The target is 5-formyltetrahydrofolate cyclo-ligase from Flavobacteriales.

Target sequence: MNKRKIRLKYKSKRSSITEIERDENSINIANNCLKLPIWKLSNYHIFLPIEDKIEVNTEFLIYILHGKDKTIVVPKVLDKGAEMTHLLLQDNTTLKVSKYGVPEPVSGIEIAPSEIDVVFVPLLAFDELGNRVGYGKGYYDRFLTICREDTVFIGLSFFTPEAIIPFEKTDIPLNFCVTPHKIYTFKNNFIK

Starting binder sequence: MRRFRFRSRKYRLEYDESDLLAAFALDEGPTLYVFDDVVLVVNENNKIVRFKRLFSFFRRRFRR

The two are predicted to dock like this:
Amino acid sequence: MNKRKIRLKYKSKRSSITEIERDENSINIANNCLKLPIWKLSNYHIFLPIEDKIEVNTEFLIYILHGKDKTIVVPKVLDKGAEMTHLLLQDNTTLKVSKYGVPEPVSGIEIAPSEIDVVFVPLLAFDELGNRVGYGKGYYDRFLTICREDTVFIGLSFFTPEAIIPFEKTDIPLNFCVTPHKIYTFKNNFIK
Amino acid sequence: MRRFRFRSRKYRLEYDESDLLAAFALDEGPTLYVFDDVVLVVNENNKIVRFKRLFSFFRRRFRR
Repeated sequence: MNKRKIRLKYKSKRSSITEIERDENSINIANNCLKLPIWKLSNYHIFLPIEDKIEVNTEFLIYILHGKDKTIVVPKVLDKGAEMTHLLLQDNTTLKVSKYGVPEPVSGIEIAPSEIDVVFVPLLAFDELGNRVGYGKGYYDRFLTICREDTVFIGLSFFTPEAIIPFEKTDIPLNFCVTPHKIYTFKNNFIK
Repeated sequence: MRRFRFRSRKYRLEYDESDLLAAFALDEGPTLYVFDDVVLVVNENNKIVRFKRLFSFFRRRFRR
């Protein structure tokens, strides 16, 4: 199945999820994330929830990070190409909905990708090897390539994985993906 | 129905169950509570070990 067909399949599956189911599943995902071997680390990058899209609602995970006194870094899309900057989320941070419908900080302290220990990665689908399909804009594909080699990449998904998704050798795979029911750990095939 | 009572060295906090948005059991035994205006990390004796206000943009959920 090609990436276009995978995107259509999973956008359709998402449309059948109610708001209540979205939040229940998102709480279960946050609970499963607590079991990951990441919580000694300091700097966490996470996407902000979008009300109008049926994406994982990351607010519960953000509350966990906040309550654990972790550094929270959020993306802001730049006007040039598929580039992002990464800003510290603080108590007084003002958010504004971008032209792409995504909440973004108006301003803040920039955090270099090399300082990020954990990235929570948005996706439509993933496979049993840790490959992923996003929305097709390439923002995370570019971002992950400039992170440290030891940065932990964690997908968040409502759904179980595909057996295999089309991928290229230059693609950066996930280390984990968390669903409401299971944690998927992807081994050595990405580090060799 | 259920009221939560927590304490610190300086004060006590009470919350109704209706104000609870979520609760998470942490690995080392504490519980993280998310109430309408705060995140509390509370040990087994109901003692507050960490207190954080919610980020302002989350306070605008359909909670009225």

All structures and binding outcomes here are predictions from modelled complexes, not measurements.

What does L20G/V39P/F55L do to the starting binder, our first reference? Binder V39 rests on target Y63 and F55 on target L89, while L20 has no steady contact. The predicted effect is strongly negative, and the variant cannot be placed reliably. Proline removes a backbone hydrogen-bond donor and may disrupt the strand at 39, though any of the substitutions could contribute.

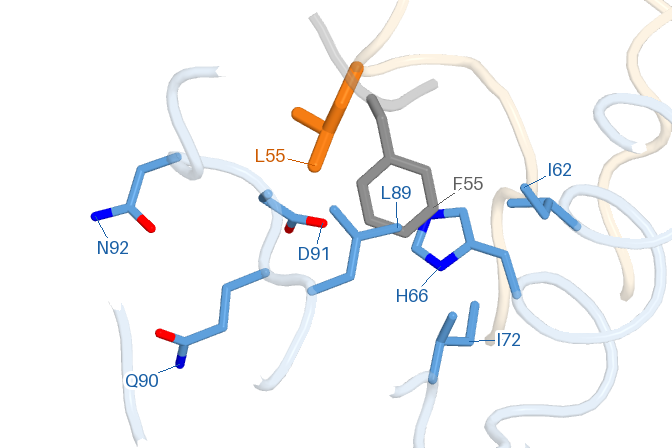
F55L overlaid on the reference pose near target I62, H66 and L89, with old side chains gray, new ones orange and target residues blue. The close-ups each come from a single predicted structure, whose polar contacts are dashed; the text counts only contacts that most of the models share.

How does N46D/K47E fare? Both are binder loop residues without lasting target contacts. The modelled interaction gets much weaker, with no dependable pose. Lost contacts cannot explain this, but the added negative charge might.

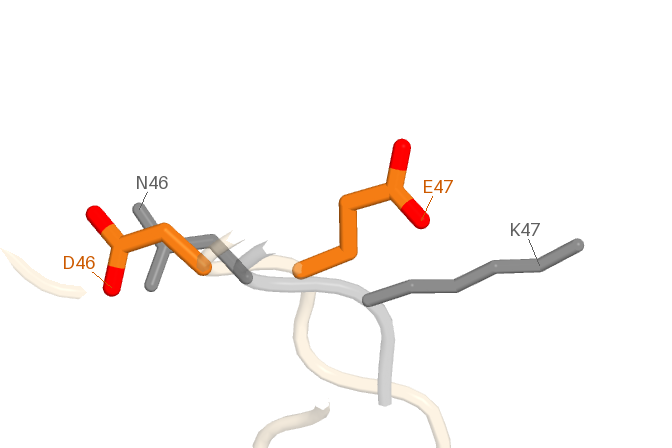
N46D/K47E, with no target residue close enough to draw.

What about R12D/A22Y? Binder R12 has no steady contact, and A22, on a strand, touches target F60. The predicted effect is positive, making this the reference. D12 stays out of the interface, while Y22 reaches target I27, F60 and Y63. Its ring probably fills a hydrophobic patch that alanine cannot span, although the substitutions are not tested separately.

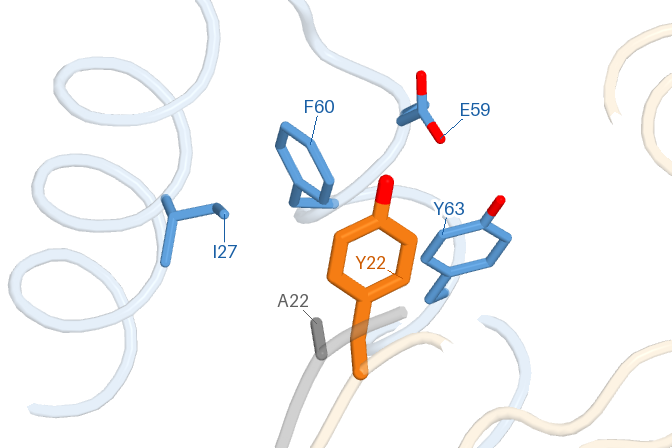
A22Y with target I27, E59, F60 and Y63.

What comes of Y22M/F58L? Binder Y22 covers target I27, F60 and Y63, and F58, in the helix, lies against target E59, I62 and Y63. The modelled interaction gets weaker. M22 misses I27, L58 keeps only Y63, and binder R61 loses its salt bridge to target E59. Aliphatic chains seem to cover this surface less well than rings.

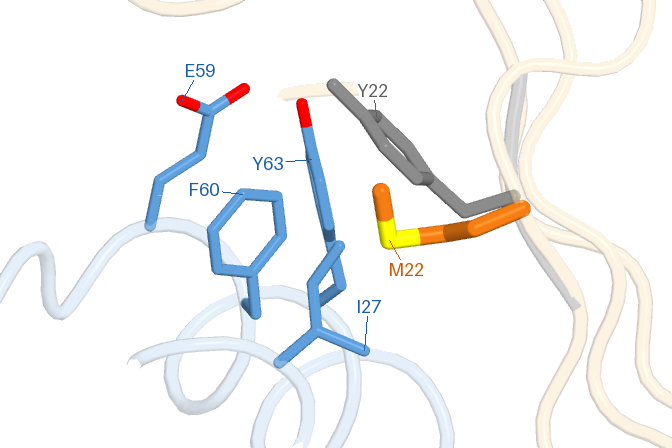
Y22M with target I27, E59, F60 and Y63.

Next, what does E28R/L32Q/V34N do? Binder E28 has no stable partner, but the strand residues L32 and V34 touch target I64 and G67, and target Y63, respectively. It is expected to hurt badly, and no convincing pose emerges. Polar amides are probably poor replacements in this nonpolar packing.

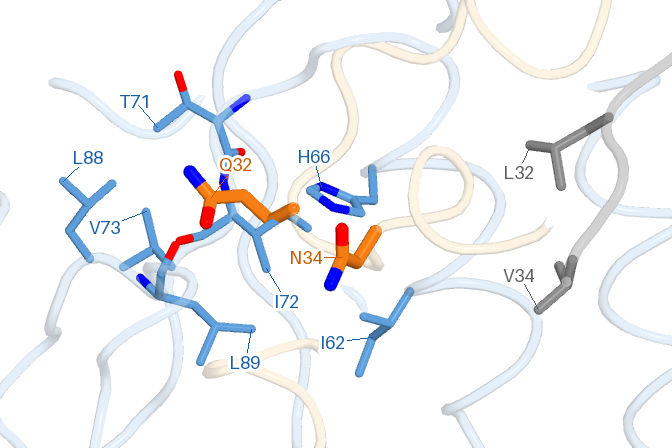
L32Q/V34N overlaid on the reference pose, with target I62, H66, I72 and L89.

How does the binder respond to Y22A/R50T? Y22 sits on the target's I27 patch, while R50 hydrogen-bonds to the backbone of target G67 and leans on target D69. The modelled interaction gets far weaker, leaving the placement uncertain. The starting design docks with A22, so losing arginine's long reach may add to the cost of losing the ring.

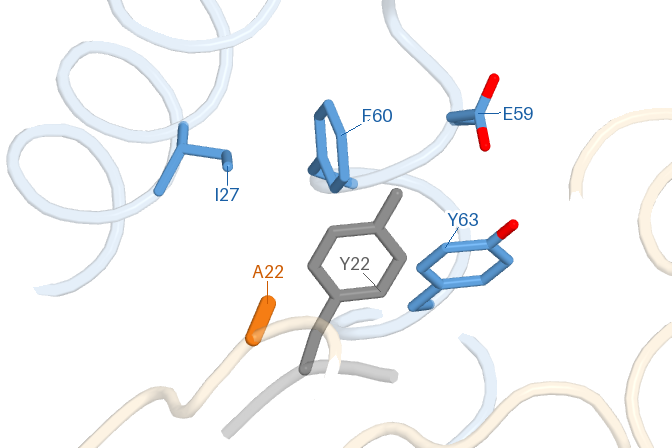
Y22A with target I27, E59, F60 and Y63.

And L32K/R50A? Binder L32 contacts target I64 and G67, next to where R50 bonds to that glycine's backbone. The predicted effect is strongly negative, without a trustworthy complex. Lysine brings charge to a nonpolar contact and alanine cannot make arginine's hydrogen bond, so either may be responsible.

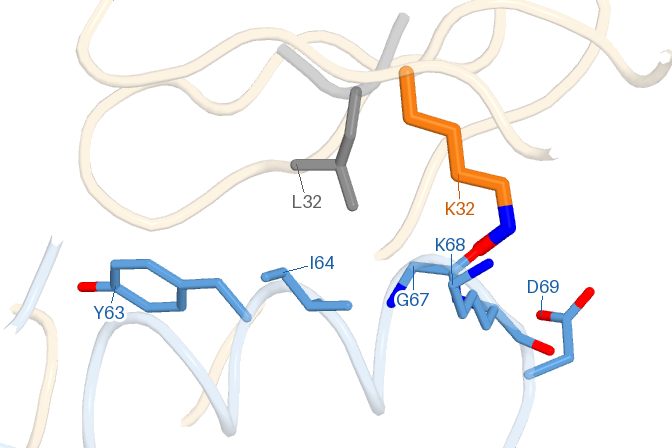
L32K with target Y63, I64, G67, K68 and D69.

What happens with Y22E/L32F/S56R? Binder Y22 and L32 cover the target surface around F60 and I64, and S56 grazes target D91 and T93. The combination is expected to hurt severely, and the variant finds no clear position. Plausible causes include a charge on the hydrophobic patch and crowding at 32.

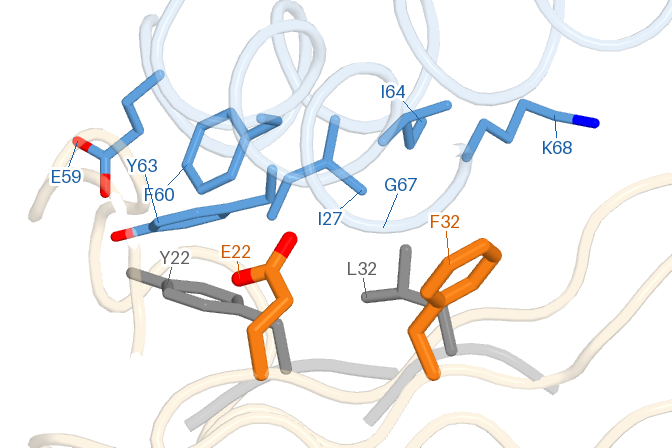
Y22E/L32F overlaid on the reference pose, with target I27, F60, Y63, I64 and G67.

Where does F24N/D27L lead? On one binder strand, F24 nestles against target N31, F60 and I64, and D27 forms a salt bridge with target K68. The modelled interaction weakens sharply, with no reliable docking. Each site probably gets unsuitable chemistry: a polar group for a hydrophobic surface, and a hydrocarbon for a positive charge.

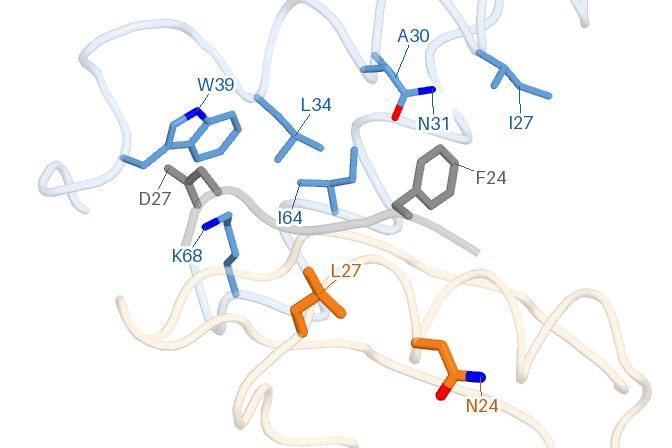
F24N/D27L overlaid on the reference pose, with target I27, N31, L34, I64 and K68.

What is the effect of L32I/K52R/F58I? Binder L32 touches target I64 and G67, K52 lies on target H66 and pairs with D69, and F58 spans target E59, I62 and Y63. The predicted effect is strongly negative. R52 keeps the salt bridge, but I32 retains only I64 and I58 only Y63. Shape seems to matter as well as hydrophobicity.

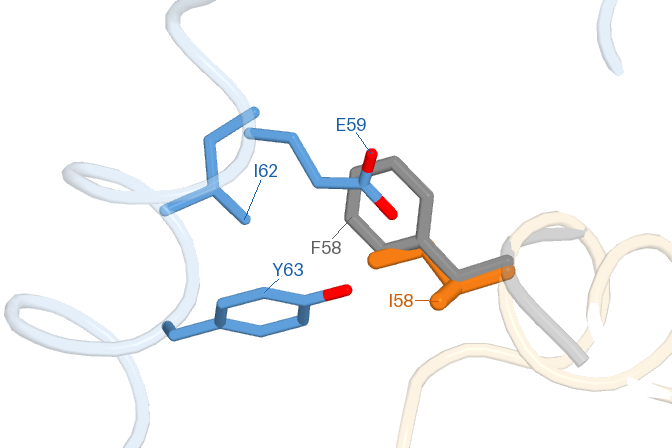
F58I with target E59, I62 and Y63.

How about K52F/F55S/F57H? Binder K52 pairs with target D69. In the following loop, F55 lies among target residues including I62, H66, I72 and L89, and F57 touches target L95. This is expected to hurt greatly, and the pose is unresolved. Removing a salt bridge and nonpolar packing together may be too much.

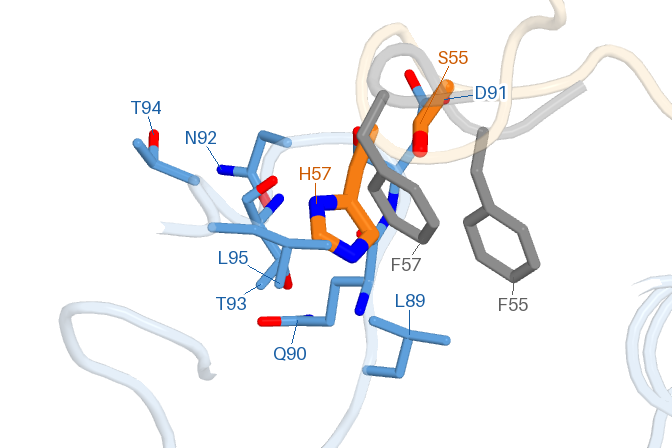
F55S/F57H overlaid on the reference pose, with target L89, D91, T93 and L95.

What follows from E28Q/L32W? Binder E28 has no regular contact, while L32 meets target I64 and G67. The modelled interaction gets much weaker, and no credible pose is found. Tryptophan may be too bulky here. Every replacement of L32 has fared badly, though always alongside other substitutions.

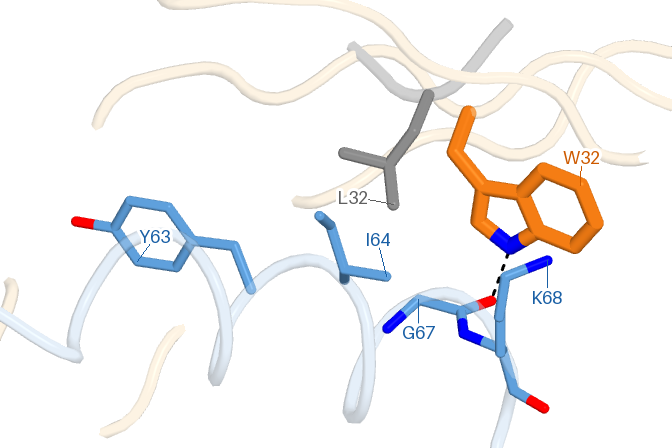
L32W with target Y63, I64, G67 and K68.

What does P30E/N46D/F55P bring? Binder P30 and N46 lack steady contacts, whereas F55 sits between target H66 and the loop around L89. The modelled interaction gets stronger, and this becomes the reference. E30 and D46 make no lasting contacts and P55 only brushes the target loop, but binder V39 now meets target Y63 and H66, and binder L54 meets H66. Proline may reshape the binder loop and let its neighbours settle. Evidently F55 is dispensable here, and D46 is not always damaging.

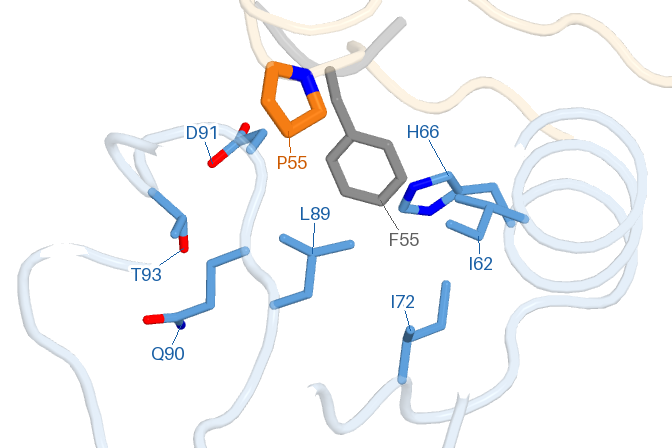
F55P with target I62, H66, I72, L89 and D91.

How does F24T/V41H turn out? Binder F24 contacts target N31, F60 and I64, and V41 rests on target G67. The predicted effect is negative. The pose shifts: T24 hydrogen-bonds to N31 and touches target L34, H41 bonds to the G67 backbone, and binder L32 and V39 leave target Y63. The new hydrogen bonds apparently do not repay the lost packing.

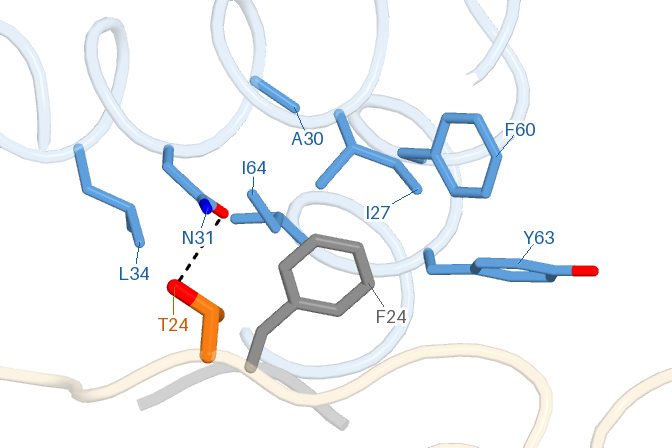
F24T with target I27, N31, L34, F60 and I64.

What results from A23V/S56A/F57N? Binder A23 and S56 have no steady contacts, and F57 lies on target L95 and P103. The set is expected to help and becomes the reference. V23 and N57 have no persistent partners, and A56 skims target D91. However, binder R61 now rests on L95 and hydrogen-bonds to its backbone, while binder R59 pairs with target E59. Removing the ring may make room for the helix, though valine could also stabilize its strand.

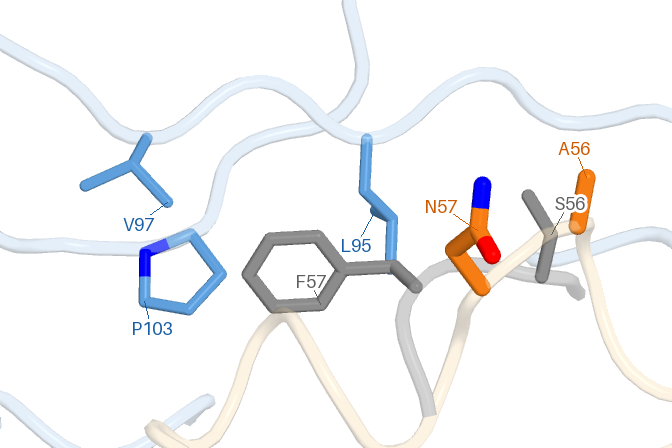
S56A/F57N with target L95, V97 and P103.

What does R53Q/P55V/R64M do? Binder R53 and P55 lightly touch the target loop around D91, and R64 has no steady contact. The predicted effect is about neutral, so the reference stays. Q53 still grazes D91, M64 remains unengaged, and V55 packs against target L89, T93 and L95. Extra contact with this loop seems to offer little.

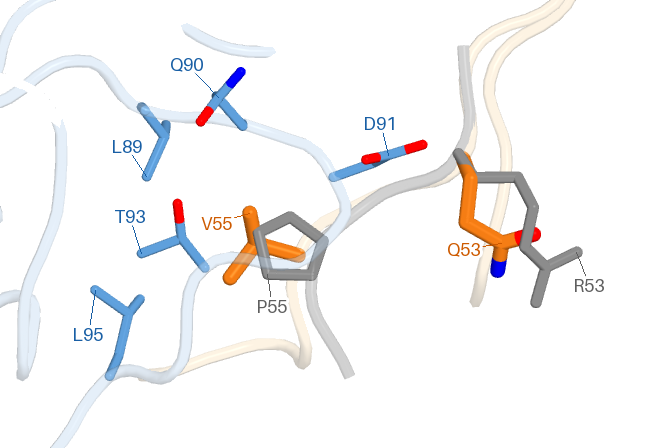
R53Q/P55V with target L89, Q90, D91, T93 and L95.

What about Y22A/K52R/R53K? Binder Y22 spans target I27, F60 and Y63, K52 contacts target H66 and D69, and R53 skims target D91. The modelled interaction gets far weaker. A22 touches only F60, R52 hydrogen-bonds to H66 but trades D69 for D91, and K53 disengages. Binder R63 also loses its salt bridge to target D23. The missing ring is a likely cause, perhaps compounded by the rearranged charges.

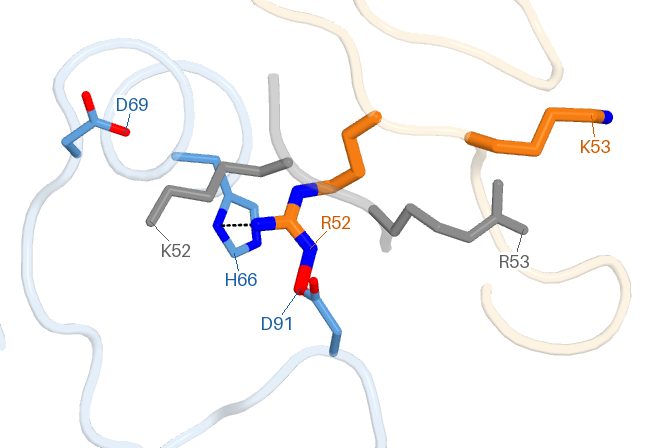
K52R/R53K with target H66, D69 and D91.

How does Y22S/R63K compare? Binder Y22 covers the hydrophobic patch, and R63 pairs with target D23. It is expected to hurt. S22 scarcely reaches target F60, and K63 loses the salt bridge, only brushing target E51. Both lost contacts may matter, and again a variant without Y22 falls behind.

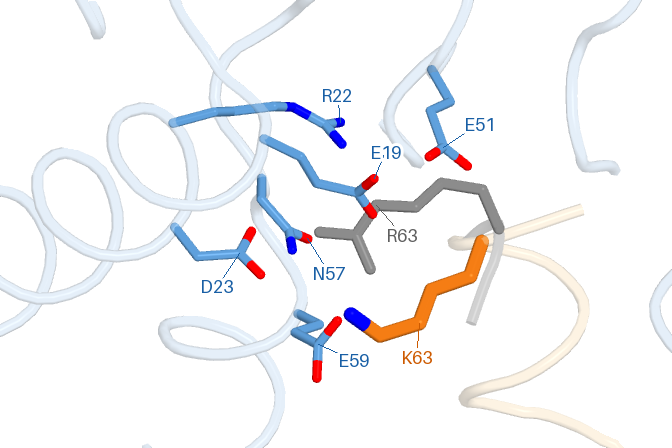
R63K with target R22, D23, E51 and E59.

The best design carries R12D/A22Y, P30E/N46D/F55P and A23V/S56A/F57N. Its interface is modelled with confidence, and its predicted interaction is far stronger than the starting binder's.

Final sequence: MRRFRFRSRKYDLEYDESDLLYVFALDEGETLYVFDDVVLVVNENDKIVRFKRLPANFRRRFRR

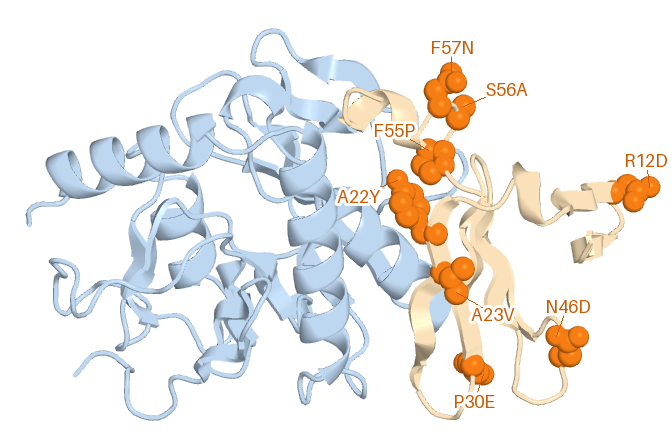
The final complex, with the target pale blue, the binder pale orange and side chains that differ from the start as orange spheres.

The predictions favor broad nonpolar coverage of target I27, F60, Y63 and I64. That means aromatic rings at binder positions 22, 24 and 58, leucine at 32, and compact hydrophobic side chains at 34, 39 and 41. Around this core, they favor binder D27 opposite target K68, R50 reaching the target G67 backbone, and K52 pairing with target D69. Binder arginines at 59, 61 and 63 serve target E59, the L95 backbone and D23, respectively.

The binder loop needs no aromatic rings at 55 or 57: proline or valine suits 55, and asparagine suits 57. The predictions argue against shrinking the core rings, making the hydrophobic strand positions polar, reshaping L32 or putting proline at 39. Because every trial combines substitutions, these preferences are inferences, best supported where they recur, as at 22 and 32.